Side-chain substitutions in a nanobody designed against glutathione transferase

The target was glutathione transferase from Chinchilla lanigera: LAGKTAIEQCQVDAIVDTLNDFMSSFPWTEKNQEVKSHVFNELLTREAPHLLQDLETYLGDKEWLIGNSVTWADFYWDICSTTLLVFKPDLLDSHLRLVTLRKKVQAIPRIAAWVQRRPQTKL

The starting nanobody, numbered sequentially rather than by an antibody scheme, was: DVQLQESGGGLVQAGGSLRLSCAASGSLSGMRLVGWWRQAPGKEREFVARINRYGDILLADSVKGRFTISIDSAENTLALQMNRLKPEDTAVYYCFAVRKTIYWGQGTQVTVSS

All structures and outcomes here were predicted, not measured, and real binding may differ.

Trial 1 changed binder Leu33 to Pro in CDR1 and Tyr54 to Glu in CDR2, and the variant was expected to bind far more weakly than the starting design, which remained the reference. Leu33 had rested against target Glu42, and Tyr54 against target Glu47 and His50. The variant could not be placed reliably. Proline may have distorted the loop, or Glu47 may have repelled the new carboxylate.

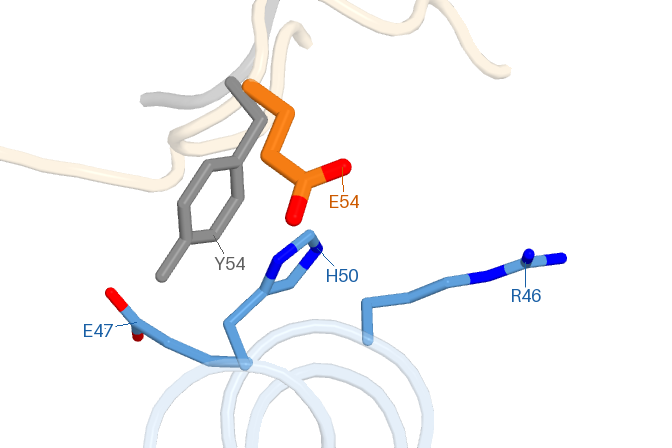
Tyr54 to Glu, laid onto the earlier pose, with the old side chain gray, the new one orange and target Arg46, Glu47 and His50 blue. Here and below, any dashes link polar atoms that lie close in one sampled model; the text counts only contacts that most of the models share.

Trial 2 changed Asn52 to Asp in CDR2 and Lys100 to Arg in CDR3. The predicted consequence was preserved binding, and neither substitution was kept. Both original residues had only grazed the target, whereas Asp52 formed a salt bridge with target Arg46, and Arg100 another with target Asp21. The contacts did not explain why these pairings brought no gain.

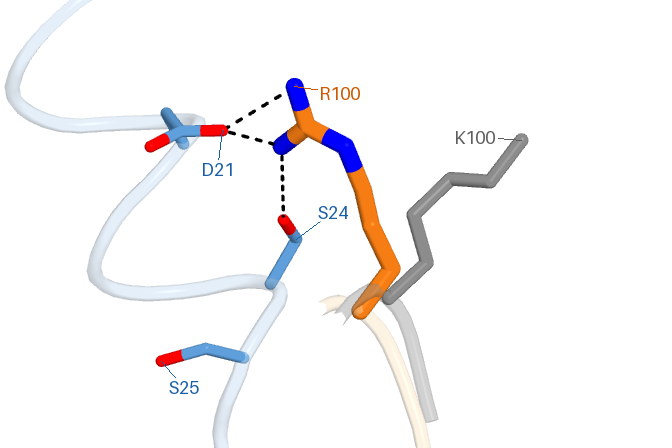
Lys100 to Arg beside target Asp21, Ser24 and Ser25.

With Arg53 to Tyr in CDR2 and Phe96 to Val in CDR3, modelled binding in trial 3 came out far weaker than for the reference. Arg53 had formed a salt bridge with target Glu47, while Phe96 had brushed target Val39. No dependable complex emerged. Loss of the charge pair was a plausible cause, although the smaller valine could also have unsettled the nanobody.

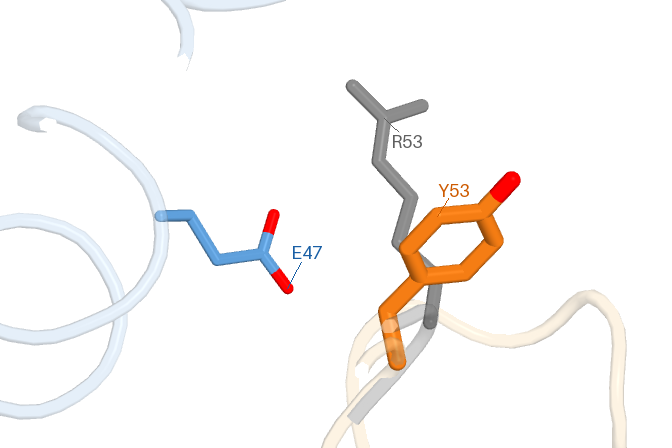
Arg53 to Tyr beside target Glu47.

Trial 4 combined Asp56 to Glu in CDR2 with Lys100 to Arg, and this variant was expected to bind more tightly, becoming the reference. Asp56 had made no steady contact, but glutamate, one methylene longer, formed a salt bridge with target Arg46. Arg100 paired with target Asp21 and hydrogen-bonded to target Ser24. Since Arg100 had also appeared in the neutral trial 2, Glu56 may have mattered, but neither was tested alone.

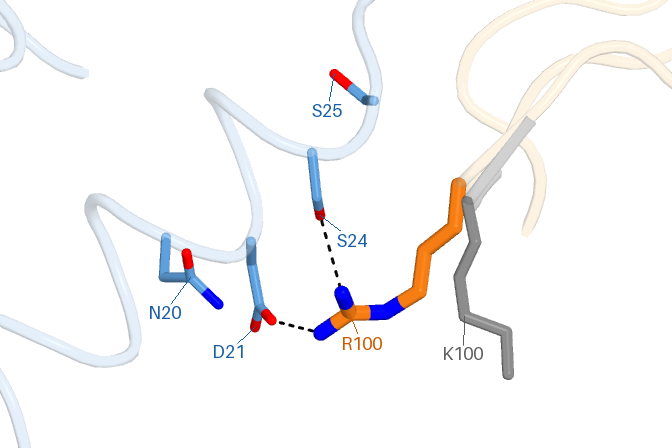
Lys100 to Arg among target Asn20, Asp21, Ser24 and Ser25.

In trial 5, the predicted consequence of Asn52 to Asp and Tyr54 to Lys was greatly weakened binding. The binding geometry became uncertain. Asp52 had been tolerated in trial 2, so the likelier cause was the exchange of an aromatic ring lying on target Glu47 and His50 for a flexible, charged chain.

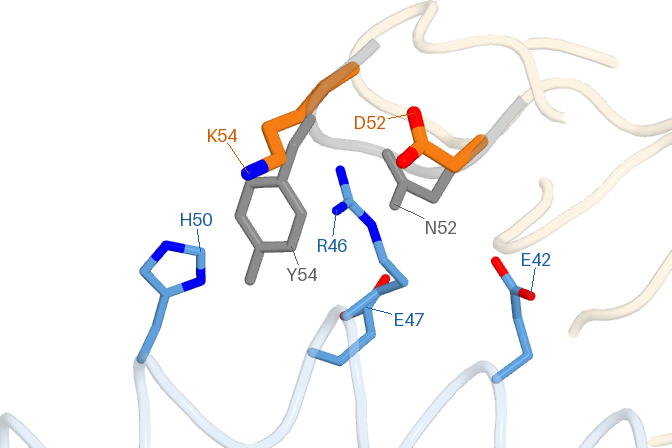
Tyr54 to Lys and Asn52 to Asp near target Glu42, Arg46, Glu47 and His50.

With Tyr54 to Met and Arg100 to Ser, computed binding in trial 6 came out much weaker than for the reference. Met54 still touched target His50 but traded Glu47 for Arg46. The short Ser100 lost the salt bridge to target Asp21 and the hydrogen bond to Ser24. Either change could have been responsible, and new contacts elsewhere, including a hydrogen bond from binder Asn52 to target Glu42, did not compensate.

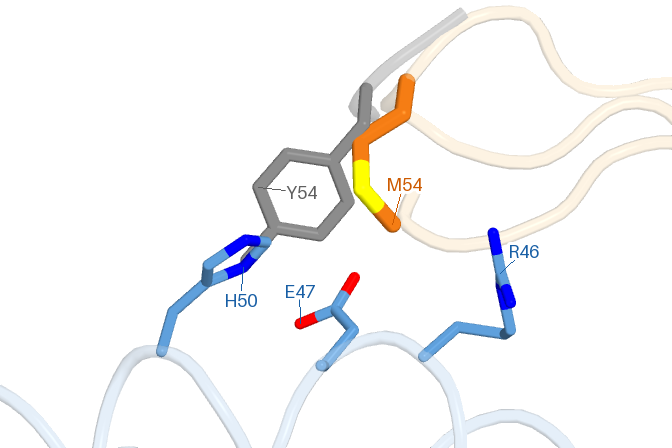
Tyr54 to Met beside target Arg46, Glu47 and His50.

Trial 7 changed Val98 to Asp and Ile102 to Lys, both in CDR3, and the variant was expected to bind far more weakly than the reference. Val98 had lain against target Val39, and Ile102 against target Pro27 and Glu30. No reliable arrangement was found, perhaps because charged groups are costly to bury against valine and proline.

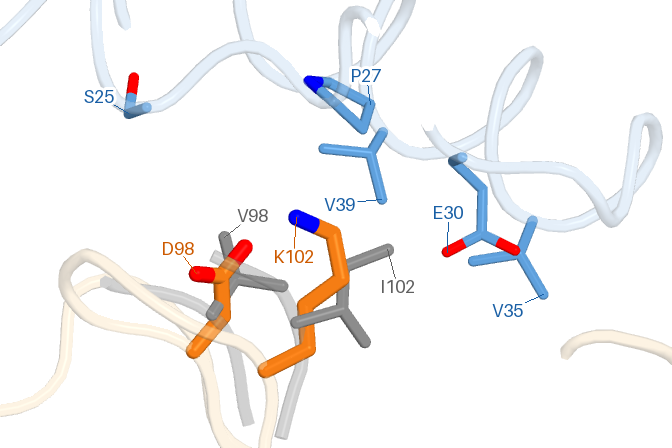
Val98 to Asp and Ile102 to Lys near target Pro27, Glu30, Val35 and Val39.

Trial 8 changed Arg32 to Gly in CDR1 and Tyr54 to Phe, with sharply weakened binding as the predicted consequence. Arg32 had tied together several target residues, hydrogen-bonding to Ser25 and the Asp21 backbone, lying against Phe22 and forming a salt bridge with Glu47. Glycine retained almost none of this, and the bridge from binder Glu56 to target Arg46 also disappeared. Phe54 kept the ring's contacts, which suggested that losing the arginine was the main cause.

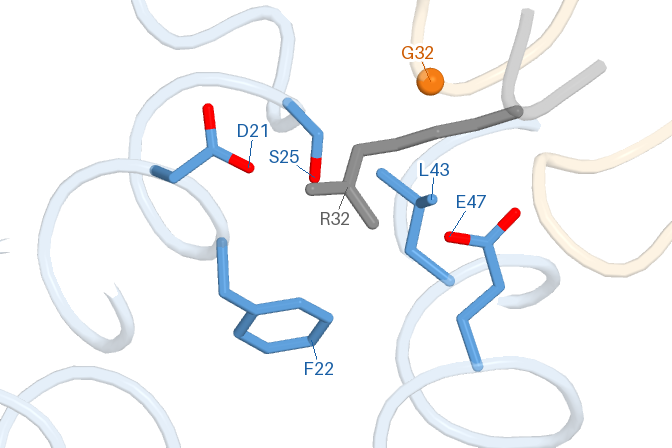
Arg32 to Gly among target Asp21, Phe22, Ser25, Leu43 and Glu47.

With Arg32 to Trp and Arg100 to Gln, modelled binding in trial 9 came out far weaker than for the reference. The nanobody had no trustworthy placement. Neither neutral replacement could reproduce the salt bridges to target Glu47 and Asp21, and the rigid indole may have fitted poorly where the flexible Arg32 had been.

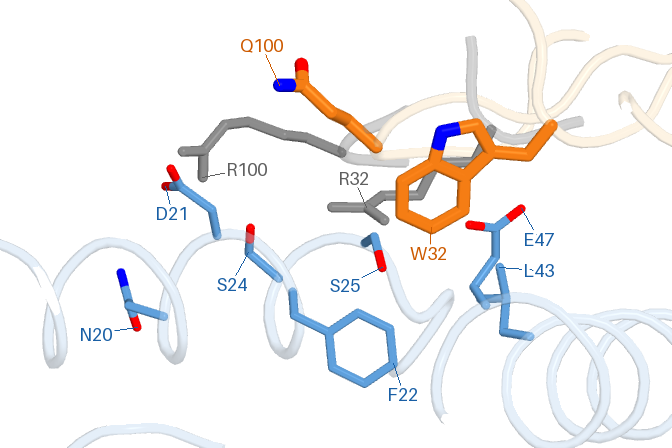
Arg32 to Trp and Arg100 to Gln near target Asp21, Phe22, Ser24, Ser25 and Glu47.

Trial 10 changed Leu33 to Ser and Arg100 to Leu, and much weaker binding than the reference's was expected. New contacts could not be assigned with confidence. Serine offered less surface to target Glu42, and leucine could not make arginine's polar contacts with target Asp21 and Ser24, so both may have contributed.

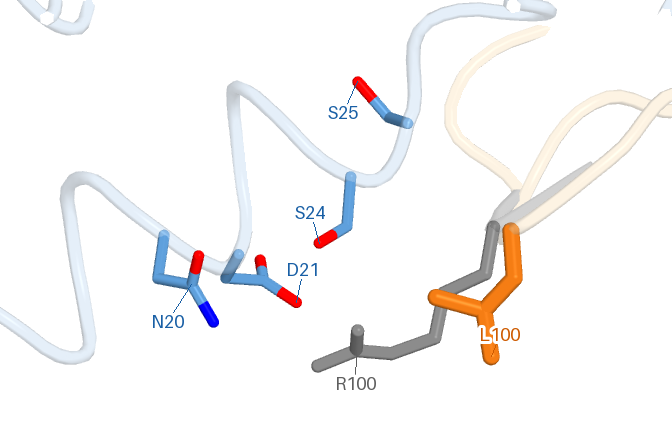
Arg100 to Leu beside target Asn20, Asp21, Ser24 and Ser25.

In trial 11, the predicted consequence of Asn52 to His and Val98 to Phe was a large loss of binding. His52 lay against target Arg46 and hydrogen-bonded to Glu47, while Phe98 reached target Pro27 and Leu43 as well as Val39. However, binder Arg32 lost its hold on target Ser25, and binder Tyr54 its contact with target Glu47. The added bulk may have displaced more valuable interactions.

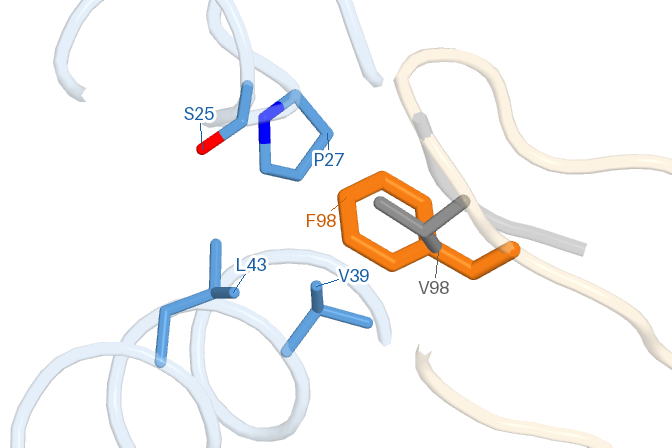
Val98 to Phe among target Ser25, Pro27, Val39 and Leu43.

With Asn52 to Asp and, in CDR3, Thr101 to Gly, computed binding in trial 12 came out stronger, and the variant became the reference. Asp52 took over the salt bridge to target Arg46 from Glu56, which now simply rested against that arginine. Thr101 had made no consistent contact, whereas Gly101 formed a backbone-to-backbone hydrogen bond with target Ser25, and binder Ile102 additionally reached target Val39. Glycine's flexibility may have let the loop settle closer, though its effect was not isolated.

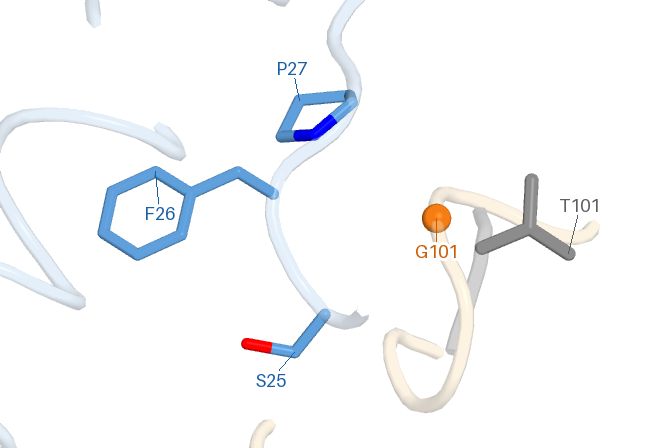
Thr101 to Gly beside target Ser25, Phe26 and Pro27.

Trial 13 changed Asp52 to Tyr and Glu56 to Tyr, and the variant was expected to bind far more weakly than the new reference. Its position on the target was unresolved. Two bulky rings replaced both carboxylates beside target Arg46, removing charge complementarity and possibly crowding the site.

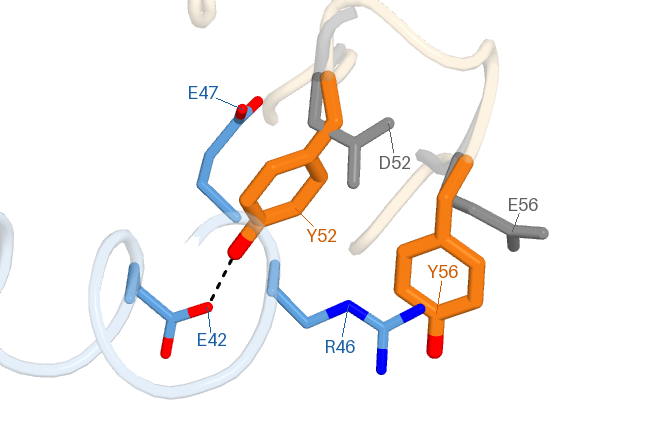
Asp52 to Tyr and Glu56 to Tyr near target Glu42, Arg46 and Glu47.

Trial 14 changed Arg99 to Tyr and Ile102 to Lys in CDR3. The predicted consequence was greatly weakened binding. Position 99 remained marginal to the interface. Lys102 kept contact with target Pro27 and gained a salt bridge with Glu30, but lost Val39, and the hydrogen bond from binder Gly101 to target Ser25 vanished. The new charge pair apparently could not offset a disturbed loop.

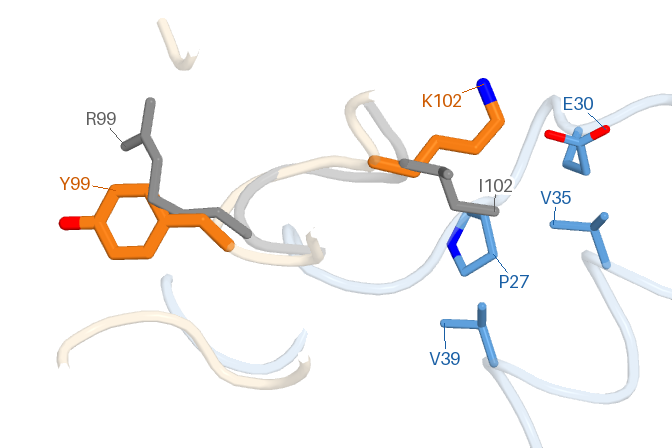
Ile102 to Lys and Arg99 to Tyr with target Pro27, Glu30, Val35 and Val39.

With Asp52 to Gly and Arg100 to Gly, modelled binding in trial 15 came out much weaker than for the reference. No convincing complex was obtained. In this reference Arg100 only skimmed target Ser24 and Ser25, so the loss of the Asp52 bridge to target Arg46, or excess loop flexibility, offered likelier explanations.

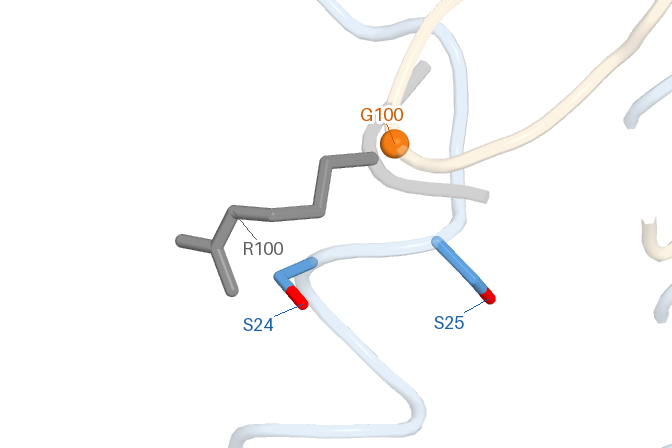
Arg100 to Gly beside target Ser24 and Ser25.

Trial 16 changed Phe96 to Tyr and Arg100 to Glu, and the variant was expected to bind about as tightly as the reference, which was retained. Position 96 still only brushed target Val39, and position 100 target Ser24 and Ser25. Tolerance of a charge reversal suggested that Arg100's charge mattered little in this background.

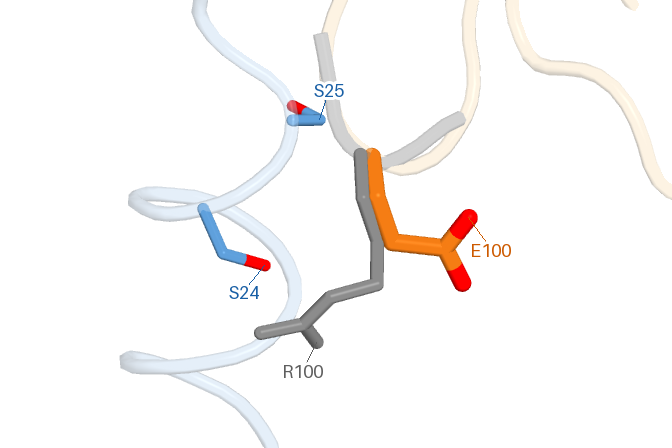
Arg100 to Glu beside target Ser24 and Ser25.

The best design came from trial 12 and was predicted to bind far more tightly than the starting nanobody. It carried Asn52 to Asp, Asp56 to Glu, Lys100 to Arg and Thr101 to Gly: DVQLQESGGGLVQAGGSLRLSCAASGSLSGMRLVGWWRQAPGKEREFVARIDRYGEILLADSVKGRFTISIDSAENTLALQMNRLKPEDTAVYYCFAVRRGIYWGQGTQVTVSS

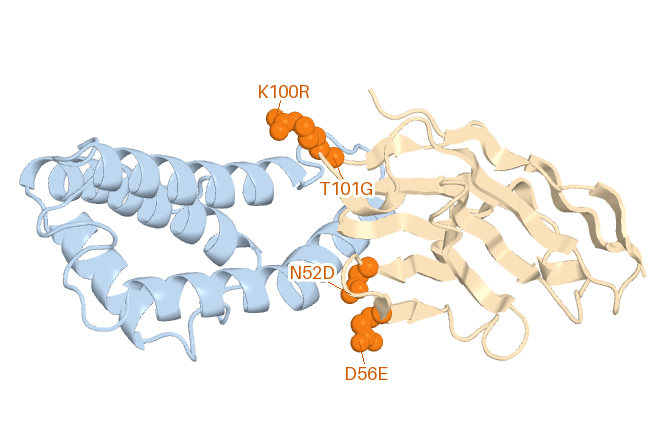
The final complex, with the target pale blue, the binder pale orange and side chains that differ from the start as orange spheres.

Overall, the predictions favored a binder that matched the charges on the target's helices. Binder Arg32 bridged target Asp21 and Glu47, Arg53 also paired with Glu47, and the acidic Asp52 and Glu56 met target Arg46. They also favored tyrosine at binder position 54 against target His50, leucine at 33 against Glu42, moderately sized aliphatic residues at 98 and 102 over the Pro27 and Val39 patch, and glycine at 101 beside the Ser25 backbone. Binder Arg50 paired with target Glu42, and framework Trp37, Phe47 and Trp104 covered target Glu34, Val35 and His38, but these were never varied. Because substitutions came in pairs, individual preferences remained inferences. The predictions disfavored variants that removed Arg32 or Arg53, put charge at 54, 98 or 102, or added bulky rings at 52, 56 or 98, even when new contacts appeared.